The binder covers a two-part surface on a DZANK-type domain-containing protein from Exiguobacterium. One part is a helical face where glutamates and arginines lie among tyrosine, methionine and other hydrophobic side chains. The other is a neighbouring loop that presents glutamine, tyrosine and threonine.

Target sequence: MMDWKMIKSRFQEMTPKELHENAEQARREKGRLLYEIGERHYMKLRSEGRRDEIKDILAQEVLVFGALSRIEEMEVEAAQKQCKSCRTALEPGAKFCGKCGTAVPRETDQMKVECSTCHTPQRNDQQYCTCCGSEMGQHV

Starting sequence of the 67-residue minibinder: QLKKLTLKQARSKIRAEGQFLVMHAKDRIAFLKEQGELNEDIKKQIIEQAKEKFREFAAEVEERVPQ

Predicted starting complex, target first:
């Protein structure tokens, strides 16, 4: 931690523009440091299972998870209609593009189960939720 | 001290955390991009920090598995 005499000396010969640039740089660094403290604390509470203390953040994790999951579903649906390599229209249920032979993405065959804590859909082989970190089935 | 885990439980826990950390890094990158504060150095730093967090988490979980 610098003392005031050192700070004052550092800035004494600077122009107003340079002083504003230094202040802006310090504000950006302050923002970065505040994020790191908050992120570290969040990760610690999450890993310790203290979900009530971070429930508002976890609610946003659920929304992000759900929105991105829906986008991924839409991408798969679109990829089943048009070959991503040659853009040829694909027949329903096609496993390969009839023009270029590229494999058509398939819907996952895996059954989805609902996380007992945050209710996001998870693969049935998951013991821990990829969204909230809870052990699956703890509320059974 | 945290409870001991079977090998299967540890693997599942590590996999779930890895998937979360990927999403978490993408969230931070997307947020900074929207704010006009993203550059390649910051993006690389976010990715490297996620990898470090994953390695630390995996090591901690692996110590909870009996020898």
């Amino acid at each position: 931690m610098m003392d005031w005499k050192m700070i004052k000396s550092r800035f004494q010969e600077m122009t107003p523009k340079e002083l504003h640039e230094n202040a802006e740089q310090a504000r950006r660094e302050k923002g970065r440091l505040l994020y790191e403290i908050g992120e570290r604390h969040y990760m610690k509470l999450r890993s310790e299972g203290r979900r009530d203390e971070i429930k508002d953040i976890l609610a946003q994790e659920v929304l992000v998870f759900g929105a991105l999951s829906r986008i991924e579903e839409m991408e798969v649906e679109a990829a089943q209609k048009q070959c991503k390599s040659c853009r040829t229209a694909l027949e329903p249920g096609a496993k390969f593009c009839g023009k270029c032979g590229t494999a058509v993405p398939r819907e996952t065959d895996q059954m989805k189960v609902e996380c007992s804590t945050c209710h996001t859909p998870q693969r049935n082989d998951q013991q821990y939720c990829t969204c909230c970190g809870s052990e699956m089935g703890q509320h059974v | 001290q945290l409870k001991k885990l079977t090998l299967k439980q540890a693997r599942s826990k590590i996999r779930a955390e890895g998937q979360f950390l990927v999403m978490h890094a993408k969230d931070r990158i997307a947020f900074l991009k929207e704010q006009g504060e993203l550059n390649e150095d910051i993006k690389k730093q976010i990715i490297e920090q996620a990898k470090e967090k994953f390695r630390e988490f995996a090591a901690e979980v692996e110590e909870r598995v009996p020898q």

Every structure and outcome here is a computed prediction, untested by experiment. Each trial alters the parent sequence, meaning the best design so far.

## Trial 1: position 24

Q: Binder His24, in the first helix, hydrogen-bonds to target Glu39 and rests against target Met43. What does changing histidine 24 to glutamate do to affinity?

A: It leaves predicted affinity about the same, and the parent sequence stays. Glu24 gives up those contacts and sits near the like charge of target Glu61. Contacts also shift elsewhere, with binder Lys13 reaching target Ser47, which may offset the cost.

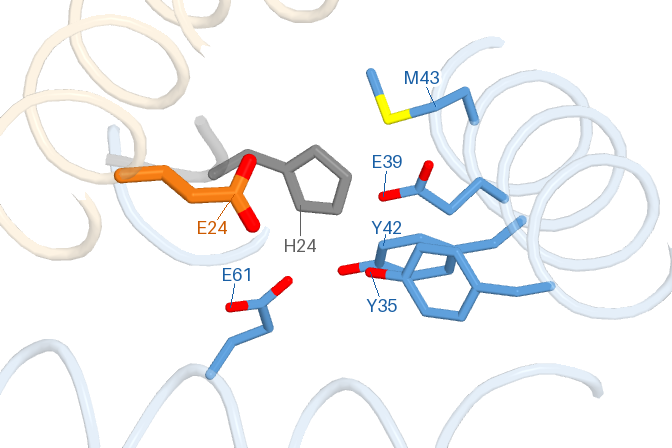
Histidine 24 to glutamate, with the old side chain in gray, the new one in orange, and target residues including Glu39, Met43 and Glu61 in blue. Only one of the repeated predictions is pictured each time, with dashes for its possible hydrogen bonds; only those that persist from model to model count as bonds in the text.

## Trial 2: position 13

Q: Binder Lys13, in the first helix, lies against Tyr128 in the target's loop. Is lysine 13 to isoleucine tolerated without loss of affinity?

A: No, predicted affinity falls, and the replacement is dropped. The variant cannot be placed reliably on the target, so its contacts are unknown. A short, branched side chain may be unable to lie along the tyrosine ring as lysine can.

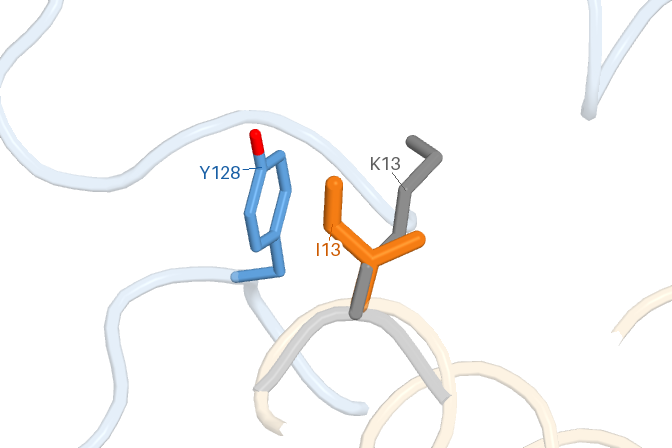
Lysine 13 to isoleucine, laid onto the parent sequence's pose beside target Tyr128.

## Trial 3: position 13

Q: With binder Lys13 back against target Tyr128, how would lysine 13 to valine change engagement with the target?

A: It weakens predicted engagement, and lysine stays. Again no dependable binding arrangement emerges. Valine, like isoleucine, lacks lysine's reach and charge and is less suited to a helix, and any of these could matter.

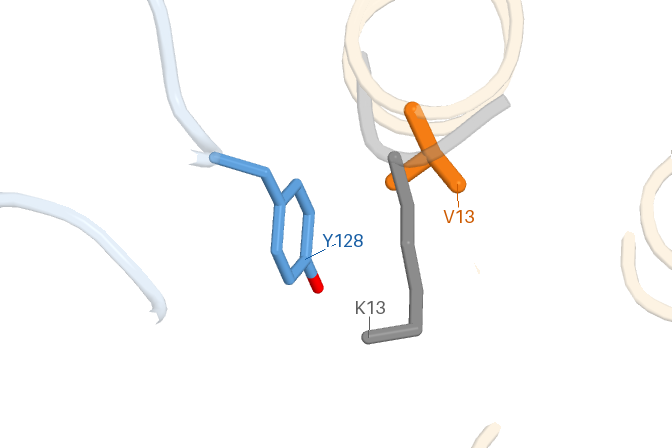
Lysine 13 to valine, beside target Tyr128.

## Trial 4: positions 5, 8 and 13

Q: Binder Leu5, in a loop, grazes target Tyr128, while binder Lys8 and Lys13 rest on target Gln127 and Tyr128 respectively. What do leucine 5 to phenylalanine, lysine 8 to methionine and lysine 13 to methionine do to affinity?

A: They reduce predicted affinity and are discarded. The binder's placement is uncertain. Methionine is long and flexible but uncharged, which hints that charge matters at position 13, although the other replacements could be responsible.

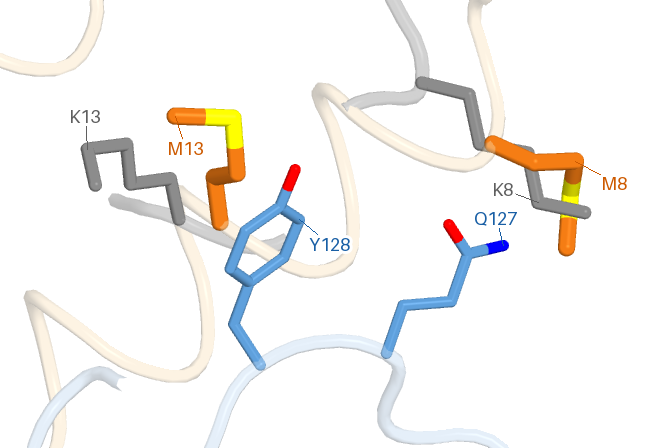
Lysine 13 to methionine and lysine 8 to methionine, with target Gln127 and Tyr128.

## Trial 5: positions 8 and 28

Q: Far apart along the first helix, binder Lys8 meets target Gln127 and binder Arg28 meets target Tyr35. Are lysine 8 to glutamate and arginine 28 to lysine tolerated?

A: Yes, predicted affinity even improves, and this becomes the parent sequence. Glu8 only brushes target Gln127. Lys28 keeps the tyrosine contact and forms a salt bridge with target Glu39, which binder Lys53 gives up. Binder Phe31 now meets target Tyr35, and binder Glu37 pairs with target Arg28. The shorter lysine may place its charge better beside the target's glutamate.

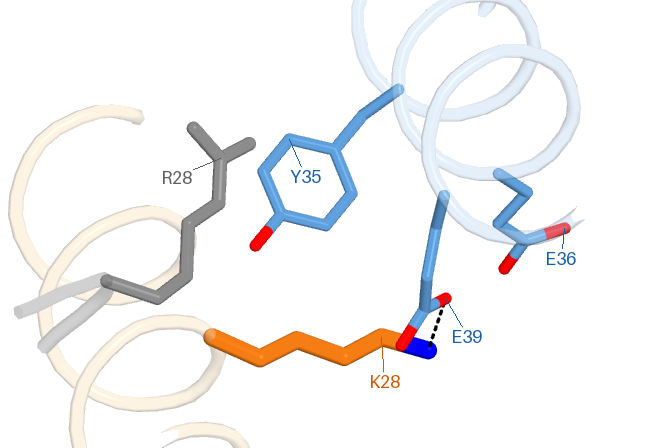
Arginine 28 to lysine, with target Tyr35, Glu36 and Glu39.

## Trial 6: position 8

Q: Binder Glu8 makes only glancing contact with target Gln127. How would returning glutamate 8 to lysine change engagement?

A: Modelled engagement is essentially unchanged, so Glu8 stays. Lysine also just skims target Gln127, while nearby binder residues gain hydrogen bonds and binder Arg15 approaches the like charge of target Arg123. Since this reversal costs nothing evident, the previous gain probably comes from Lys28.

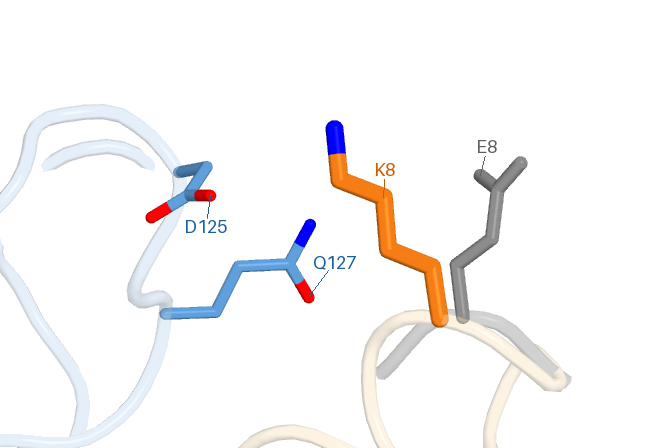
Glutamate 8 to lysine, with target Asp125 and Gln127.

## Trial 7: positions 13 and 31

Q: Binder Lys13 leans on target Tyr128, and binder Phe31, late in the first helix, on target Tyr35. What do lysine 13 to asparagine and phenylalanine 31 to methionine do to affinity?

A: They reduce predicted affinity sharply and are not kept. There is no trustworthy complex to inspect. Disturbing tyrosine contacts on both parts of the site may be costly, but the two effects cannot be separated.

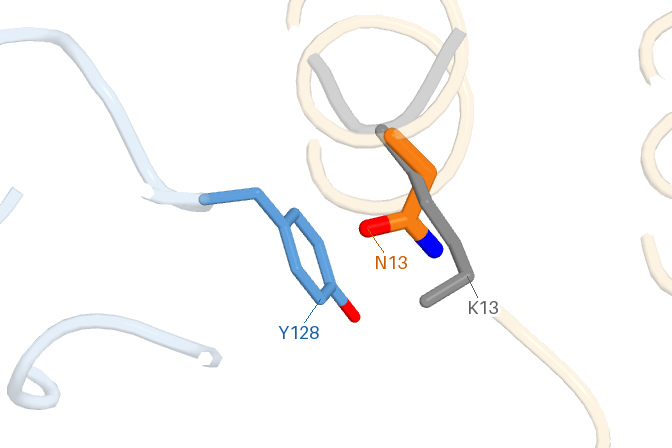
Lysine 13 to asparagine, laid onto the parent sequence's pose beside target Tyr128.

## Trial 8: position 3

Q: Lys3, in the binder's opening loop, scarcely reaches target Glu135. Is lysine 3 to arginine tolerated?

A: Yes, with predicted affinity about unchanged, and the parent sequence stands. Arg3 forms a salt bridge with target Glu135. Such a pairing between loops may add little because water competes for both charges.

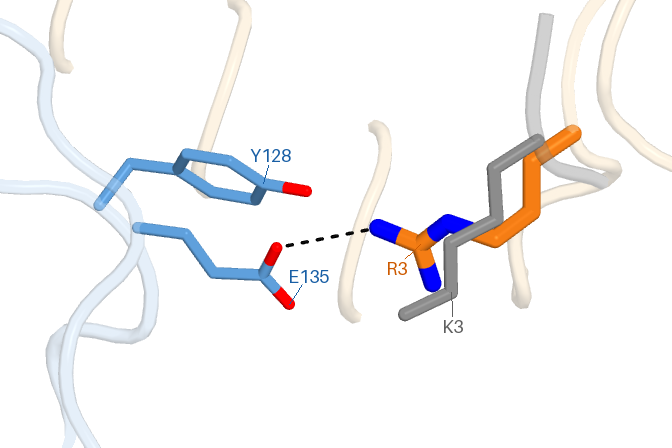
Lysine 3 to arginine, with target Tyr128 and Glu135.

## Trial 9: position 32

Q: Binder Leu32, near the end of the first helix, lightly touches target Arg32. How would leucine 32 to tyrosine change engagement?

A: It leaves computed engagement much as it is, and leucine stays. The tyrosine ring settles against target Arg32, but that contact alone seems too little to matter in this sequence.

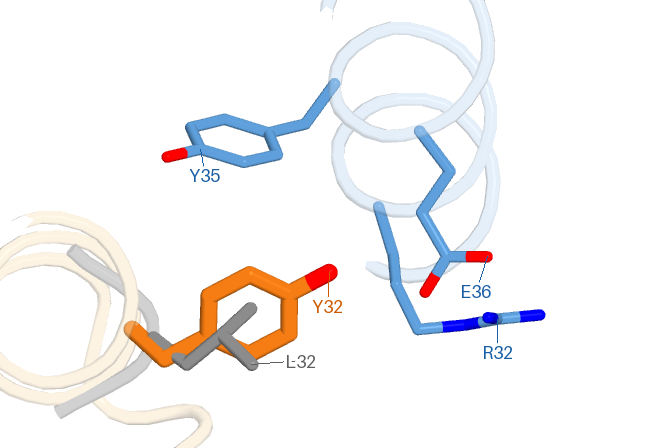
Leucine 32 to tyrosine, with target Arg32, Tyr35 and Glu36.

## Trial 10: position 19

Q: Binder Gln19, midway along the first helix, sits against target Thr130. What does glutamine 19 to asparagine do to affinity?

A: Predicted affinity hardly moves, and the replacement is not adopted. The shorter amide still reaches target Thr130, and binder Arg15 gains a hydrogen bond to target Gln126. Either length appears to fit.

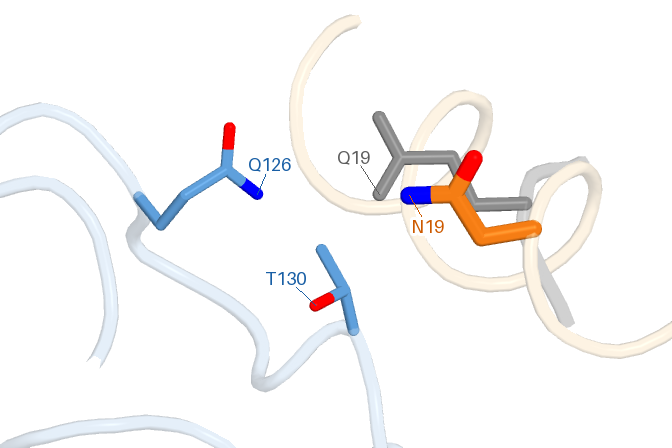
Glutamine 19 to asparagine, with target Gln126 and Thr130.

## Trial 11: positions 9, 28 and 31

Q: Binder Gln9 skims the target's loop. Binder Lys28 and Phe31 both touch target Tyr35, and the lysine pairs with target Glu39. Are glutamine 9 to histidine, lysine 28 to tyrosine and phenylalanine 31 to valine tolerated?

A: No, much of the predicted affinity is lost, and all three are dropped. The binding geometry is unresolved. Tyrosine cannot supply lysine's salt bridge and valine offers less surface than phenylalanine, so both are plausible causes, though neither is isolated.

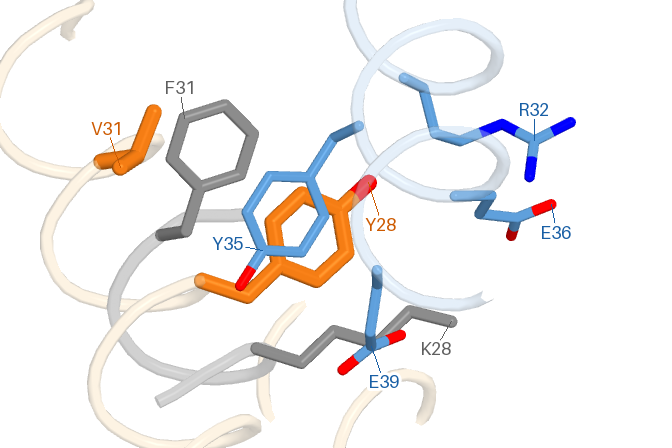
Lysine 28 to tyrosine and phenylalanine 31 to valine, with target Arg32, Tyr35, Glu36 and Glu39.

## Trial 12: positions 3, 15 and 31

Q: Binder Lys3 and Arg15 graze target Glu135 and Gln126 respectively, while binder Phe31 rests on target Tyr35. How would lysine 3 to tyrosine, arginine 15 to isoleucine and phenylalanine 31 to glutamine change engagement?

A: They greatly weaken predicted engagement, and the parent sequence remains. No reliable placement is found. Every variant that replaces Phe31 fares much worse, suggesting that its ring matters, but each carries other replacements too.

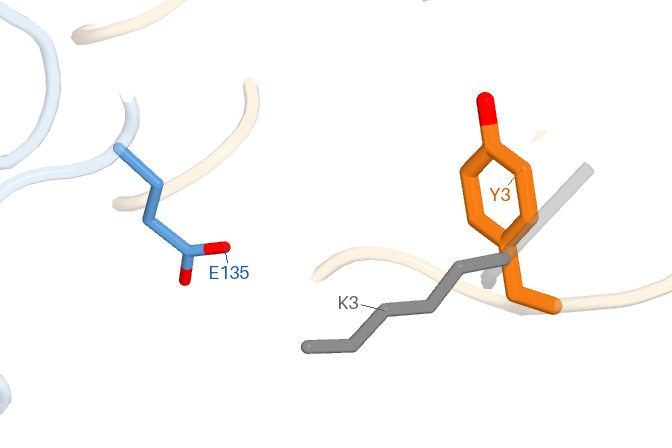
Lysine 3 to tyrosine, laid onto the parent sequence's pose beside target Glu135.

## Trial 13: position 53

Q: Binder Lys53, in the second helix, has no lasting contact with the target in the current parent sequence. What does lysine 53 to tyrosine do to affinity?

A: It raises predicted affinity greatly, giving a new parent sequence. Tyr53 hydrogen-bonds to target Glu39 and fits against that residue and target Arg40 and Met43. Binder Glu17 pairs with target Arg46, and binder Ser12 rearranges its contacts with the target's loop. The tyrosine probably suits this mixed patch because its ring covers nonpolar surface while its hydroxyl can serve the glutamate.

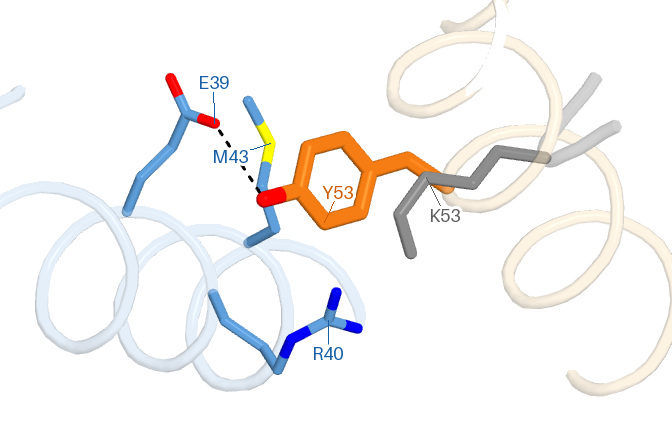
Lysine 53 to tyrosine, with target Glu39, Arg40 and Met43.

## Trial 14: positions 23, 32 and 37

Q: Binder Met23 touches target Leu68, while binder Leu32 and Glu37, the latter in the loop between the helices, now lack steady partners. Are methionine 23 to glutamine, leucine 32 to tyrosine and glutamate 37 to leucine tolerated?

A: Yes, predicted affinity even improves, and all three enter the parent sequence. Gln23 only grazes target Leu68. Tyr32 lies against target Arg32 and Tyr35 and hydrogen-bonds to target Glu36, while Leu37 nestles against target Arg28 and Arg32. Arginine offers a hydrocarbon stem as well as a charge, and covering it may help. No single replacement earns the credit, and Tyr32 alone is neutral in trial 9.

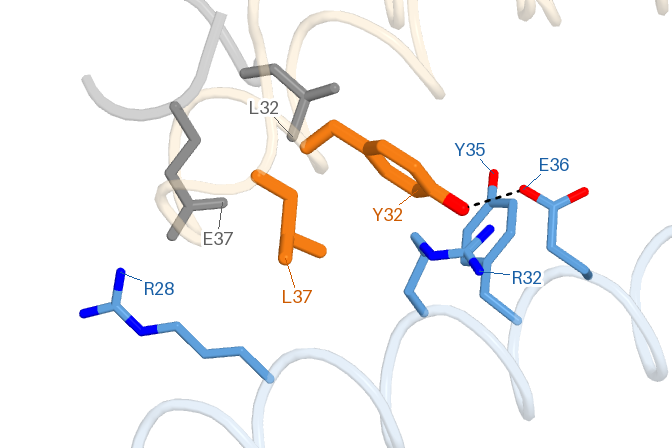
Leucine 32 to tyrosine and glutamate 37 to leucine, with target Arg28, Arg32, Tyr35 and Glu36.

## Trial 15: positions 8 and 53

Q: Binder Glu8 brushes target Gln127, and binder Tyr53 contacts target Glu39, Arg40 and Met43. How would glutamate 8 to asparagine and tyrosine 53 to lysine change engagement?

A: They weaken modelled engagement and are set aside. Asn8 stays marginal, while Lys53 loses the hydrogen bond and only skims target Glu39 and Met43. The salt bridge from binder Glu17 to target Arg46 also goes. Together with trial 13, this points to the missing tyrosine as the likely cause.

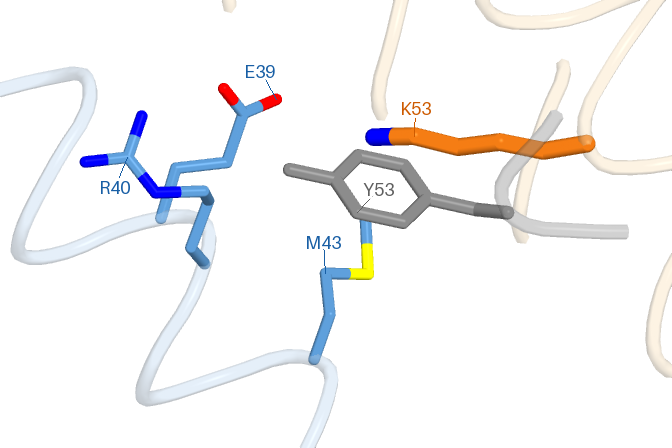
Tyrosine 53 to lysine, with target Glu39, Arg40 and Met43.

## Trial 16: positions 19 and 24

Q: Binder Gln19 meets target Thr130, and binder His24 contacts target Glu39 and Met43. What do glutamine 19 to lysine and histidine 24 to glutamine do to affinity?

A: They reduce predicted affinity, so neither is kept. Lys19 still meets target Thr130, but Gln24 hydrogen-bonds to target Glu61 in place of Glu39. Binder Leu21 loses target Met43, and binder Gln49 loses target Glu36. The hold on the helical face may loosen, yet replacing histidine is neutral in trial 1, so Lys19 or the changed surroundings may also contribute.

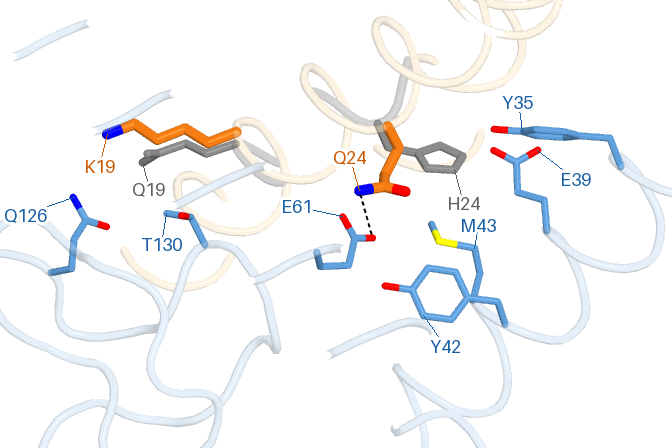
Histidine 24 to glutamine and glutamine 19 to lysine, with target residues including Glu39, Met43, Glu61 and Thr130.

## Trial 17: positions 9 and 37

Q: Binder Gln9 lightly touches target Gln127, Tyr128 and Glu135, and binder Leu37 rests on target Arg28 and Arg32. Are glutamine 9 to leucine and leucine 37 to proline tolerated?

A: No, predicted affinity drops, and the parent sequence is retained. Leu9 sits more fully against target Gln127 and Tyr128, but binder Ser12 loses contact with that tyrosine, and Pro37 has no steady partner. Losing the arginine contacts, or constraining the loop with proline, may outweigh the new packing.

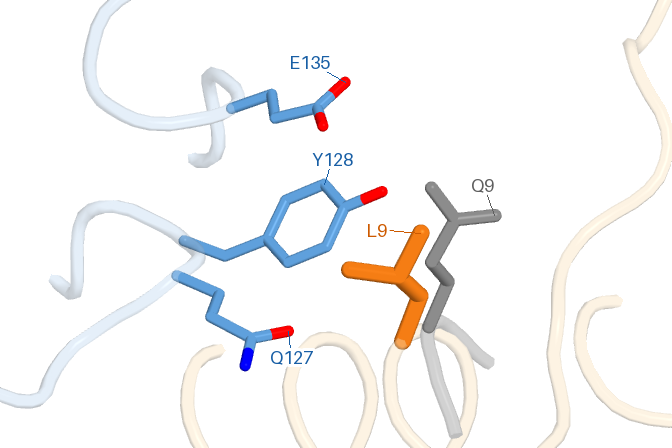
Glutamine 9 to leucine, with target Gln127, Tyr128 and Glu135.

## The resulting design

The best design comes from trial 14 and is predicted to bind far better than the start. It carries lysine 8 to glutamate, methionine 23 to glutamine, arginine 28 to lysine, leucine 32 to tyrosine, glutamate 37 to leucine and lysine 53 to tyrosine.

Final sequence: QLKKLTLEQARSKIRAEGQFLVQHAKDKIAFYKEQGLLNEDIKKQIIEQAKEYFREFAAEVEERVPQ

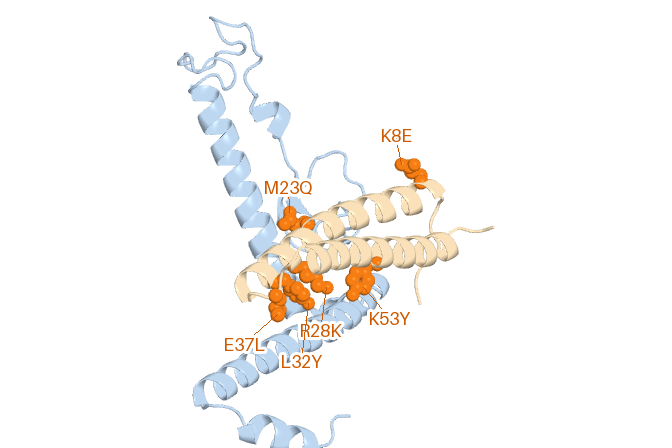
The whole final complex, with the target in pale blue, the binder in pale orange, and side chains that differ from the start as orange spheres.

## What this target wants

On the helical face, the predictions favor side chains that combine packing with a polar partner for target Glu39. The clearest cases are tyrosine at binder position 53 and lysine at 28, with His24 alongside. They also favor keeping binder Phe31 against target Tyr35, and binder Tyr32 and Leu37 against the target's arginines, although that support comes from combined replacements. Binder Phe20, lying among target Tyr42, Met43 and Arg46, and binder Glu17, paired with that arginine, belong to the modelled interface but are never varied.

At the target's loop, the predictions favor lysine at binder position 13 against target Tyr128, with binder Ser12 and Ala16 close by. Binder positions 3, 8 and 19 accept the single polar replacements tried, without benefit. The predictions argue against branched hydrophobic residues at 13 and lysine at 53 and, less certainly, against losing the charge at 28, removing the ring at 31 or placing proline at 37.